Designing a minibinder for a bacterial fibronectin type III protein

An arginine juts from a helix of the target, offering a positive charge to pair with and a long stem to lean on. The target is a fibronectin type III domain-containing protein from Cryomorphaceae bacterium 1068, and the sequence used here may be only part of it.

Target sequence: MFTRNVLKNMDGNANFPTPTPALADVTTKLDEFEDLALQAQFRDGRAILYRNKAGDELKDMLRTLGAYVSMVAEGDASIIVSAGFEVRSQSEPTPPLSDPTDLSATRSNRSGKVELDWETVKHALNYVVEMTTTDPVSPTAEWINAGTTSRSKFTVDNLEPGTYYWFRVKAFGRRDNSGYSDPAVVMAA

The starting binder has 63 residues, arranged as two helices and a long tail: SPMAAFLALMEEFRRDRRRPGFSRRDRRRWERVFEQFFFENDLPFPDFLFPDDDGDDLDFDDL

The predicted pose of the binder on its target:
Amino acid sequence: MFTRNVLKNMDGNANFPTPTPALADVTTKLDEFEDLALQAQFRDGRAILYRNKAGDELKDMLRTLGAYVSMVAEGDASIIVSAGFEVRSQSEPTPPLSDPTDLSATRSNRSGKVELDWETVKHALNYVVEMTTTDPVSPTAEWINAGTTSRSKFTVDNLEPGTYYWFRVKAFGRRDNSGYSDPAVVMAA
Amino acid sequence: SPMAAFLALMEEFRRDRRRPGFSRRDRRRWERVFEQFFFENDLPFPDFLFPDDDGDDLDFDDL
Repeated sequence: MFTRNVLKNMDGNANFPTPTPALADVTTKLDEFEDLALQAQFRDGRAILYRNKAGDELKDMLRTLGAYVSMVAEGDASIIVSAGFEVRSQSEPTPPLSDPTDLSATRSNRSGKVELDWETVKHALNYVVEMTTTDPVSPTAEWINAGTTSRSKFTVDNLEPGTYYWFRVKAFGRRDNSGYSDPAVVMAA
Repeated sequence: SPMAAFLALMEEFRRDRRRPGFSRRDRRRWERVFEQFFFENDLPFPDFLFPDDDGDDLDFDDL
């Protein structure tokens, strides 16, 4: 029902000349999902597994389509609604983010990998992990981006065995970010 | 481009979702990641596809 309404609203809509994914591809996945959903009603275990996979893929297509619509709309919520999507209202301001704490760095069982863990920061949306090979007591230490994660843990790959790495983490919220954690150090294996 | 960055986040999300321990908590954390992406790009957030902490994802009956 929802997907067909979106397809109907977007088909031939001048606001959306080149949808991503293509509406025909969304229709194909929707038809596949509906067919598998009918088969799953007869308690066919394979049909249930395939239905769930097709449903997740369709949701991912709809998420991508929503991002396309949002980007085309350029802040005009009425254009987003014209496609059949809903727009989230503004939230109240959140408290300032705390700096991450209890960062630990542990050698993985696999060569060149380090596992990072830290205390979850309340209201954080994601975290940026940085690393350096220079002891950060030095003012010349250069921090480089090691990755981004929505979880309070992260694995860093492709490190040189036998090299010491320092890591730090910063939290990001809706409208702000924290400072950095205290650094953690480990020798990559 | 913002669209290329979004597609990269979607791929990372799909990869994490296949992990055997992927939980409802993991899903809510991903929703926050996508919310921040839209905020940082000054884009309206499509609410129902990325539910907040109190809501569930769009379920199969609603597709």

That arginine is the target's R63, and both binder helices and the tail come close to it. Every structure and binding outcome here is a computational estimate, and none has been measured. Each design is made from the best one so far, called the template, and compared with it.

Is the R14T design expected to bind less well than the starting template? Yes, weaker binding is predicted. R14, in the binder's first helix, rests against target D60, whereas threonine only grazes target D60 and T64, and the binder shifts. A long, positive side chain probably suits this acidic spot better.

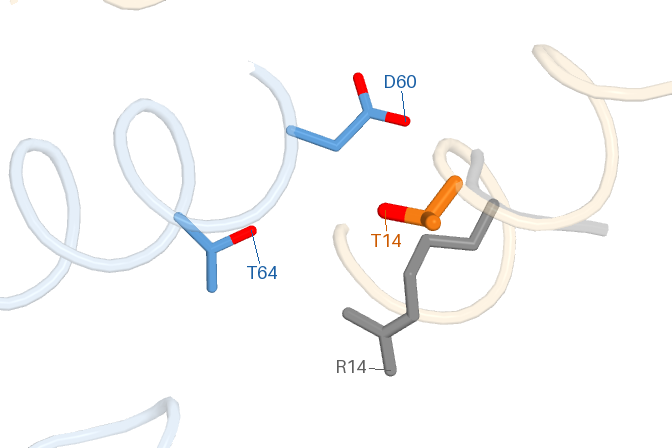
R14T beside target D60 and T64, with the old binder laid onto the new pose, the old side chain gray, the new one orange and target residues blue. In every panel, a dashed line is a polar contact in that particular model; the discussion ignores those that don't recur across predictions.

Do F6Y and D47E disrupt association with the target? No, they are predicted to promote it. In the first helix, tyrosine keeps phenylalanine's contact with target T64 and A67, and its hydroxyl adds hydrogen bonds to the backbone of target R63 and T64. In the tail, E47 forms a salt bridge with target R88 just as D47 did. The hydroxyl is a tempting explanation, but the substitutions are not tested apart. Both enter the template.

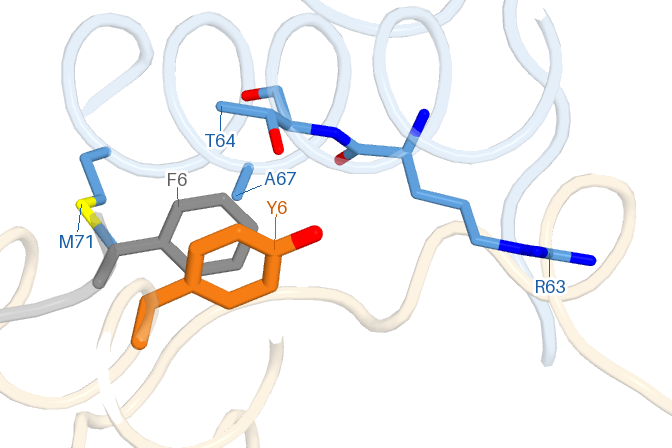
F6Y with target R63, T64, A67 and M71.

Real talk, are F13A and F50A bad news for binding? Yes, predicted binding suffers badly. F13 in the first helix brushes target D60 and R63, and F50 in the tail lies against that same arginine. Neither alanine keeps a lasting contact, and binder L49 loses its hydrogen bond to target R63. Removing both rings may loosen the binder's hold around it.

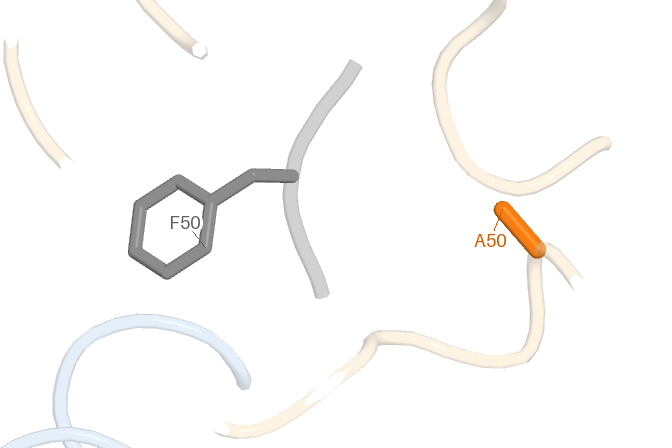
F50A, with the old binder laid onto the new pose and no target residue near enough to draw.

Are F39R, P44L and F60Y expected to weaken binding? No, better binding is expected. Position 39, in the second helix, hardly reaches the target either way. In the tail, L44 keeps the backbone hydrogen bond to target S70 and spreads its packing from target I80 to G75 and A77. Y60 stays against target F33, G55 and K59 while adding hydrogen bonds to target D56 and the backbone of N52. Either tail change could explain the gain, and all three substitutions join the template.

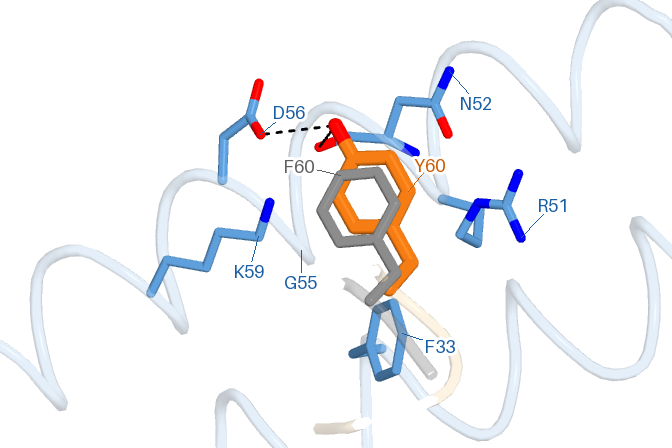
F60Y among target F33, R51, N52, G55, D56 and K59.

Do E35L, L43I and F48W disrupt association? Yes, severe disruption is predicted. Leucine cannot keep the salt bridge from E35, in the second helix, to target R88. In the tail, I43 still meets target M71 but loses a backbone hydrogen bond to target Q90, and the bulkier W48 finds no partner beyond target F2. The binder also moves, so the blame is hard to divide.

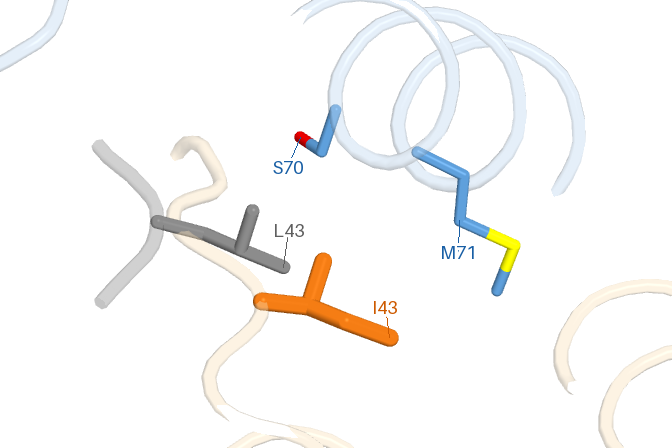
L43I beside target S70 and M71.

Is Y6Q bad news for binding? Yes, the prediction is far worse. The template's Y6 lays its ring on target T64 and A67 while bonding to the target backbone. With glutamine, the binder cannot be placed reliably, so its new contacts are unknown. Glutamine can also form hydrogen bonds, which suggests that the ring's shape and packing matter here.

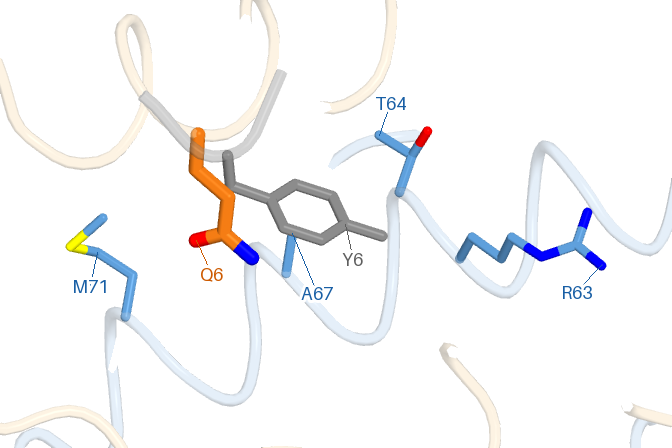
Y6Q with target R63, T64, A67 and M71.

Would the F48V design be expected to bind less well than the template? No, better binding is predicted. Phenylalanine at this tail position touches only target F2, while the smaller valine reaches target F2, L62 and F85, apparently fitting the hydrophobic patch more snugly. Next door, binder E47 gains a backbone hydrogen bond with target E86. V48 is carried forward.

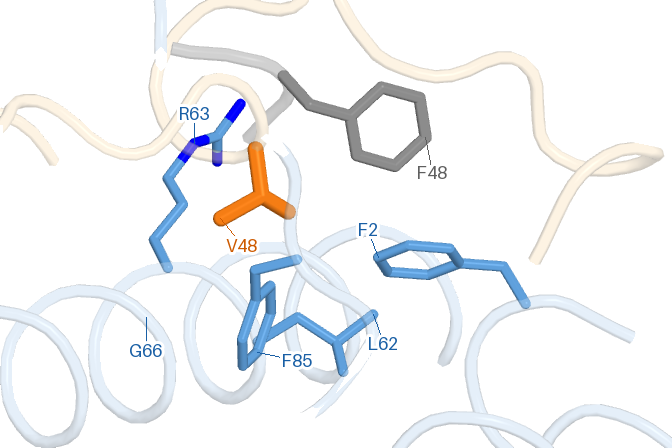
F48V with target F2, L62, R63, G66 and F85, the old binder laid onto the new pose.

Do R29H, F38K and L44A disrupt association? Yes, computed association falls sharply. In the second helix, position 29 has no stable contact before or after, but lysine gives up the contact of F38 with target A67. A44 keeps its backbone bond to target S70 while losing leucine's packing against target G75, A77, I80 and V87. The binder shifts, plausibly because two hydrophobic supports go at once.

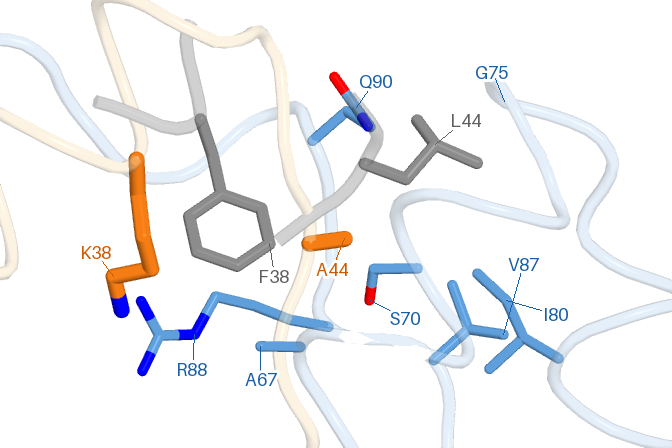
L44A and F38K with target residues including A67, S70, G75, I80 and V87.

Are L44S and E47N bad news for binding? Yes, predicted binding suffers. Both tail positions keep their backbone hydrogen bonds, to target S70 and E86 respectively. However, serine leaves the hydrophobic patch around target I80, and neutral asparagine loses the salt bridge to target R88. The cost therefore seems to lie in the side chains.

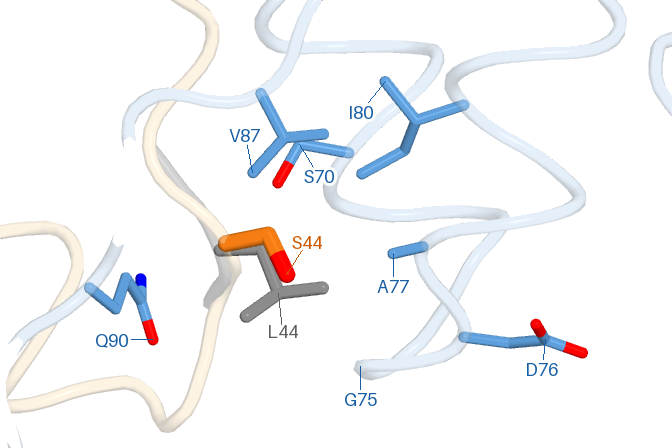
L44S with target residues including S70, A77, I80 and V87.

Are M10Q, E35W and F50Q expected to weaken binding? Yes, weaker binding is predicted. In the first helix, Q10 trades methionine's packing on target R63 for hydrogen bonds to target D60 and T64. W35 abandons the salt bridge with target R88 for contacts along target Q90 to P93, and Q50 moves its hydrogen bonding from target R88 to S89. The repositioned binder also loses the bridge from its E31 to target R88, and the new contacts apparently do not repay the losses.

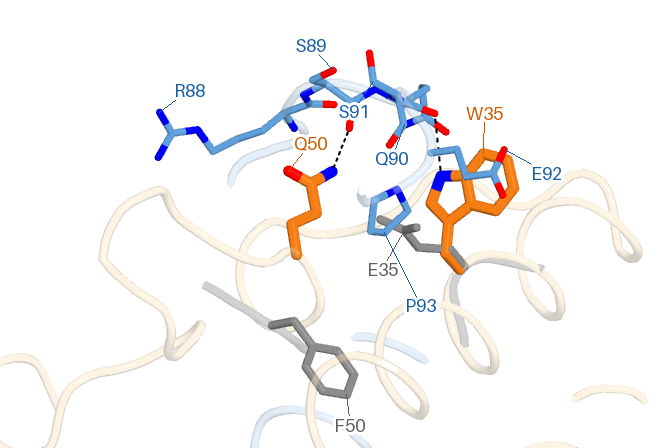
E35W and F50Q along target R88 to P93, the old binder laid onto the new pose.

Do F13T and E35D disrupt association? Yes, a large loss is predicted. Threonine loses the light touch of F13 on target R63. Aspartate keeps the charge of E35 but is one carbon shorter, and in the shifted complex it no longer pairs with target R88. Reach may matter as well as charge, though F13T could share the blame.

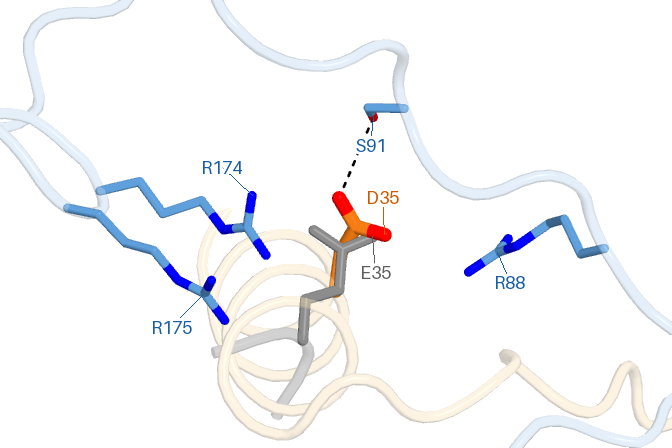
E35D with target R88, S91, R174 and R175.

Real talk, are R29F, E35P and F38I bad news? Yes, predicted binding is far poorer, with no dependable placement of the binder. In the template, R29 has no regular partner, E35 pairs with target R88 and F38 rests on target A67. Proline removes the charge and may distort the second helix, but that is an inference from general chemistry.

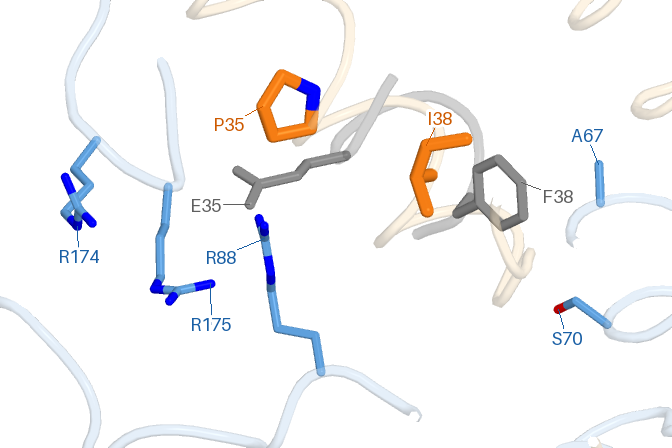
E35P and F38I laid onto the template's pose, with target A67, S70, R88, R174 and R175.

Is the design with P2E and F38D expected to bind less well? Yes, much weaker binding is predicted. At the start of the first helix, E2 keeps proline's contact with target M71 and adds a salt bridge to target R174. D38 leaves target A67 and pairs with target R63. These bridges come with a shifted binder whose Y6 has lost its hydrogen bonds, so attractive charge pairs can accompany a poorer overall fit.

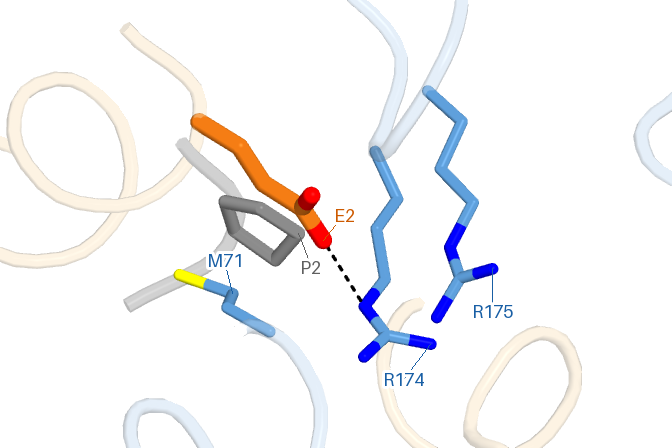
P2E with target M71, R174 and R175, the old binder laid onto the new pose.

Do E11G, R32D and P46E disrupt association? Yes, modelled association weakens. Position 11 stays clear of the target, and D32 in the second helix only skims target H123. In the tail, E46 still touches target G66 but exchanges target S70 for I80. These contacts do not readily explain the loss. Adding glycine to the first helix and removing proline from the tail may make the binder too flexible.

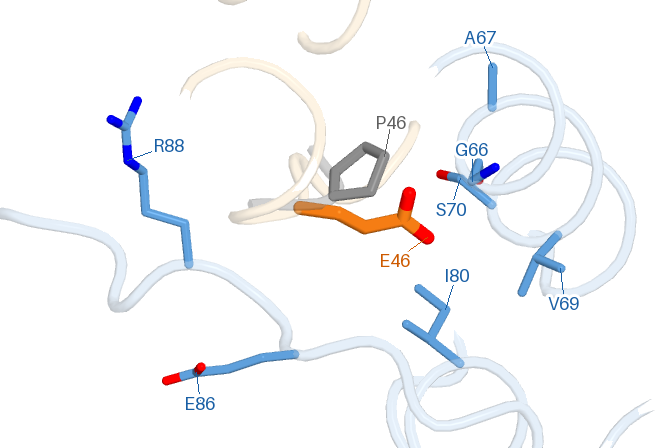
P46E with target residues including G66, S70 and I80.

Are M3R and P46A bad news for binding? Yes, predicted binding suffers greatly, and the binder's position becomes too uncertain to read contacts from. In the template, M3 in the first helix lies on target Y68 and M71, and P46 on target G66 and S70. A charge may be unwelcome on the first patch, while alanine may loosen the tail on the second.

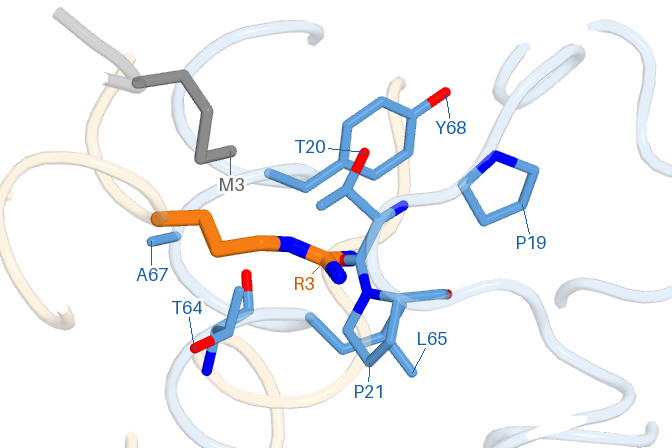
M3R laid onto the template's pose, with target residues including T20, T64, A67 and Y68.

Would E47H and F50Q be expected to weaken binding? Yes, weaker binding is predicted. H47 keeps the backbone bond to target E86 and touches target R88, but without a salt bridge. Q50 loses the backbone hydrogen bond that F50 makes to that arginine. The binder shifts and its L49 lets go of target R63, suggesting that this stretch of tail is less well anchored.

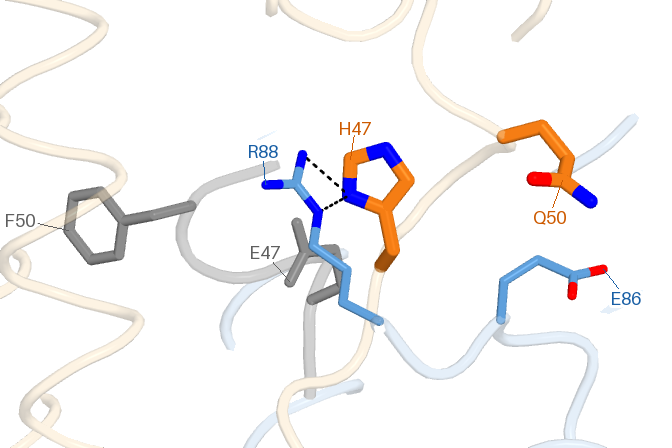
E47H and F50Q beside target E86 and R88.

Does M3V disrupt association? Yes, it is predicted to. Methionine spans target Y68 and M71, while valine reaches only M71. With no other contact changing, length looks important here, although valine is also less comfortable in a helix.

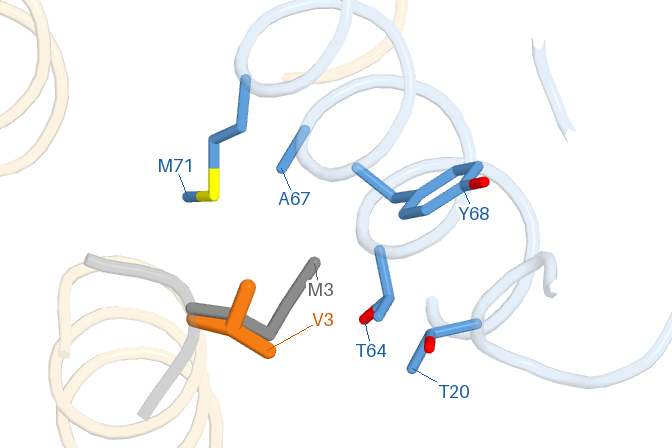
M3V with target T20, T64, A67, Y68 and M71.

Is F38Y bad news for binding? No, the predicted news is neutral. Tyrosine keeps the ring on target A67 and adds a hydrogen bond to that residue's backbone. Meanwhile the binder shifts and its Y6 loses the bond to target T64, so gain and loss may cancel. The template keeps F38.

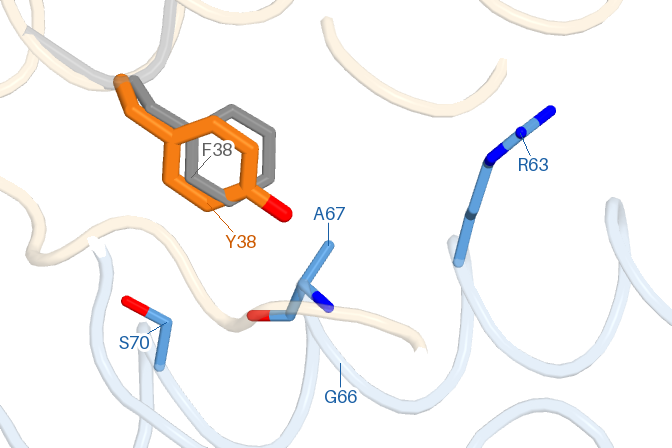
F38Y with target R63, G66, A67 and S70, the old binder laid onto the new pose.

The best design overall carries F6Y, F39R, P44L, D47E, F48V and F60Y. It is predicted to bind far better than the start, and its interface is modelled with confidence.

Final sequence: SPMAAYLALMEEFRRDRRRPGFSRRDRRRWERVFEQFFRENDLLFPEVLFPDDDGDDLDYDDL

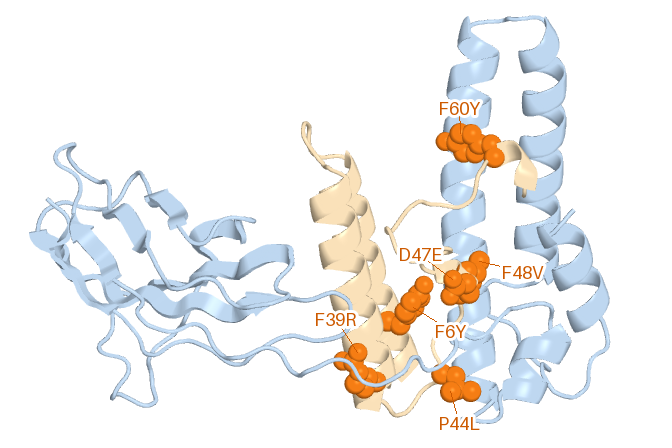
The whole final complex, with the target pale blue, the binder pale orange and the side chains that differ from the start as orange spheres.

Along the target helix running through R63 to M71, the predictions favor a long hydrophobic side chain at binder position 3, tyrosine at 6 and an aromatic ring at 38, where phenylalanine and tyrosine do about equally well. They favor charges with enough reach, namely arginine at 14 for target D60 and glutamates at 35 and 47 for target R88. In the tail, they favor leucine at 44 against target I80, a compact valine at 48 among target F2, L62 and F85, and tyrosine at 60 beside target D56. The evidence is cleanest at positions 3, 6, 14, 38 and 48, where substitutions are tested alone.

The predictions disfavor shortening binder residues 3 and 14 or removing the ring at 6. Designs with several substitutions also caution against charges at 3 or 38, small residues at 44, and replacing E35, E47, P46 or the rings at 13 and 50. A new hydrogen bond or salt bridge looks most promising when it leaves the existing packing and the binder's position intact.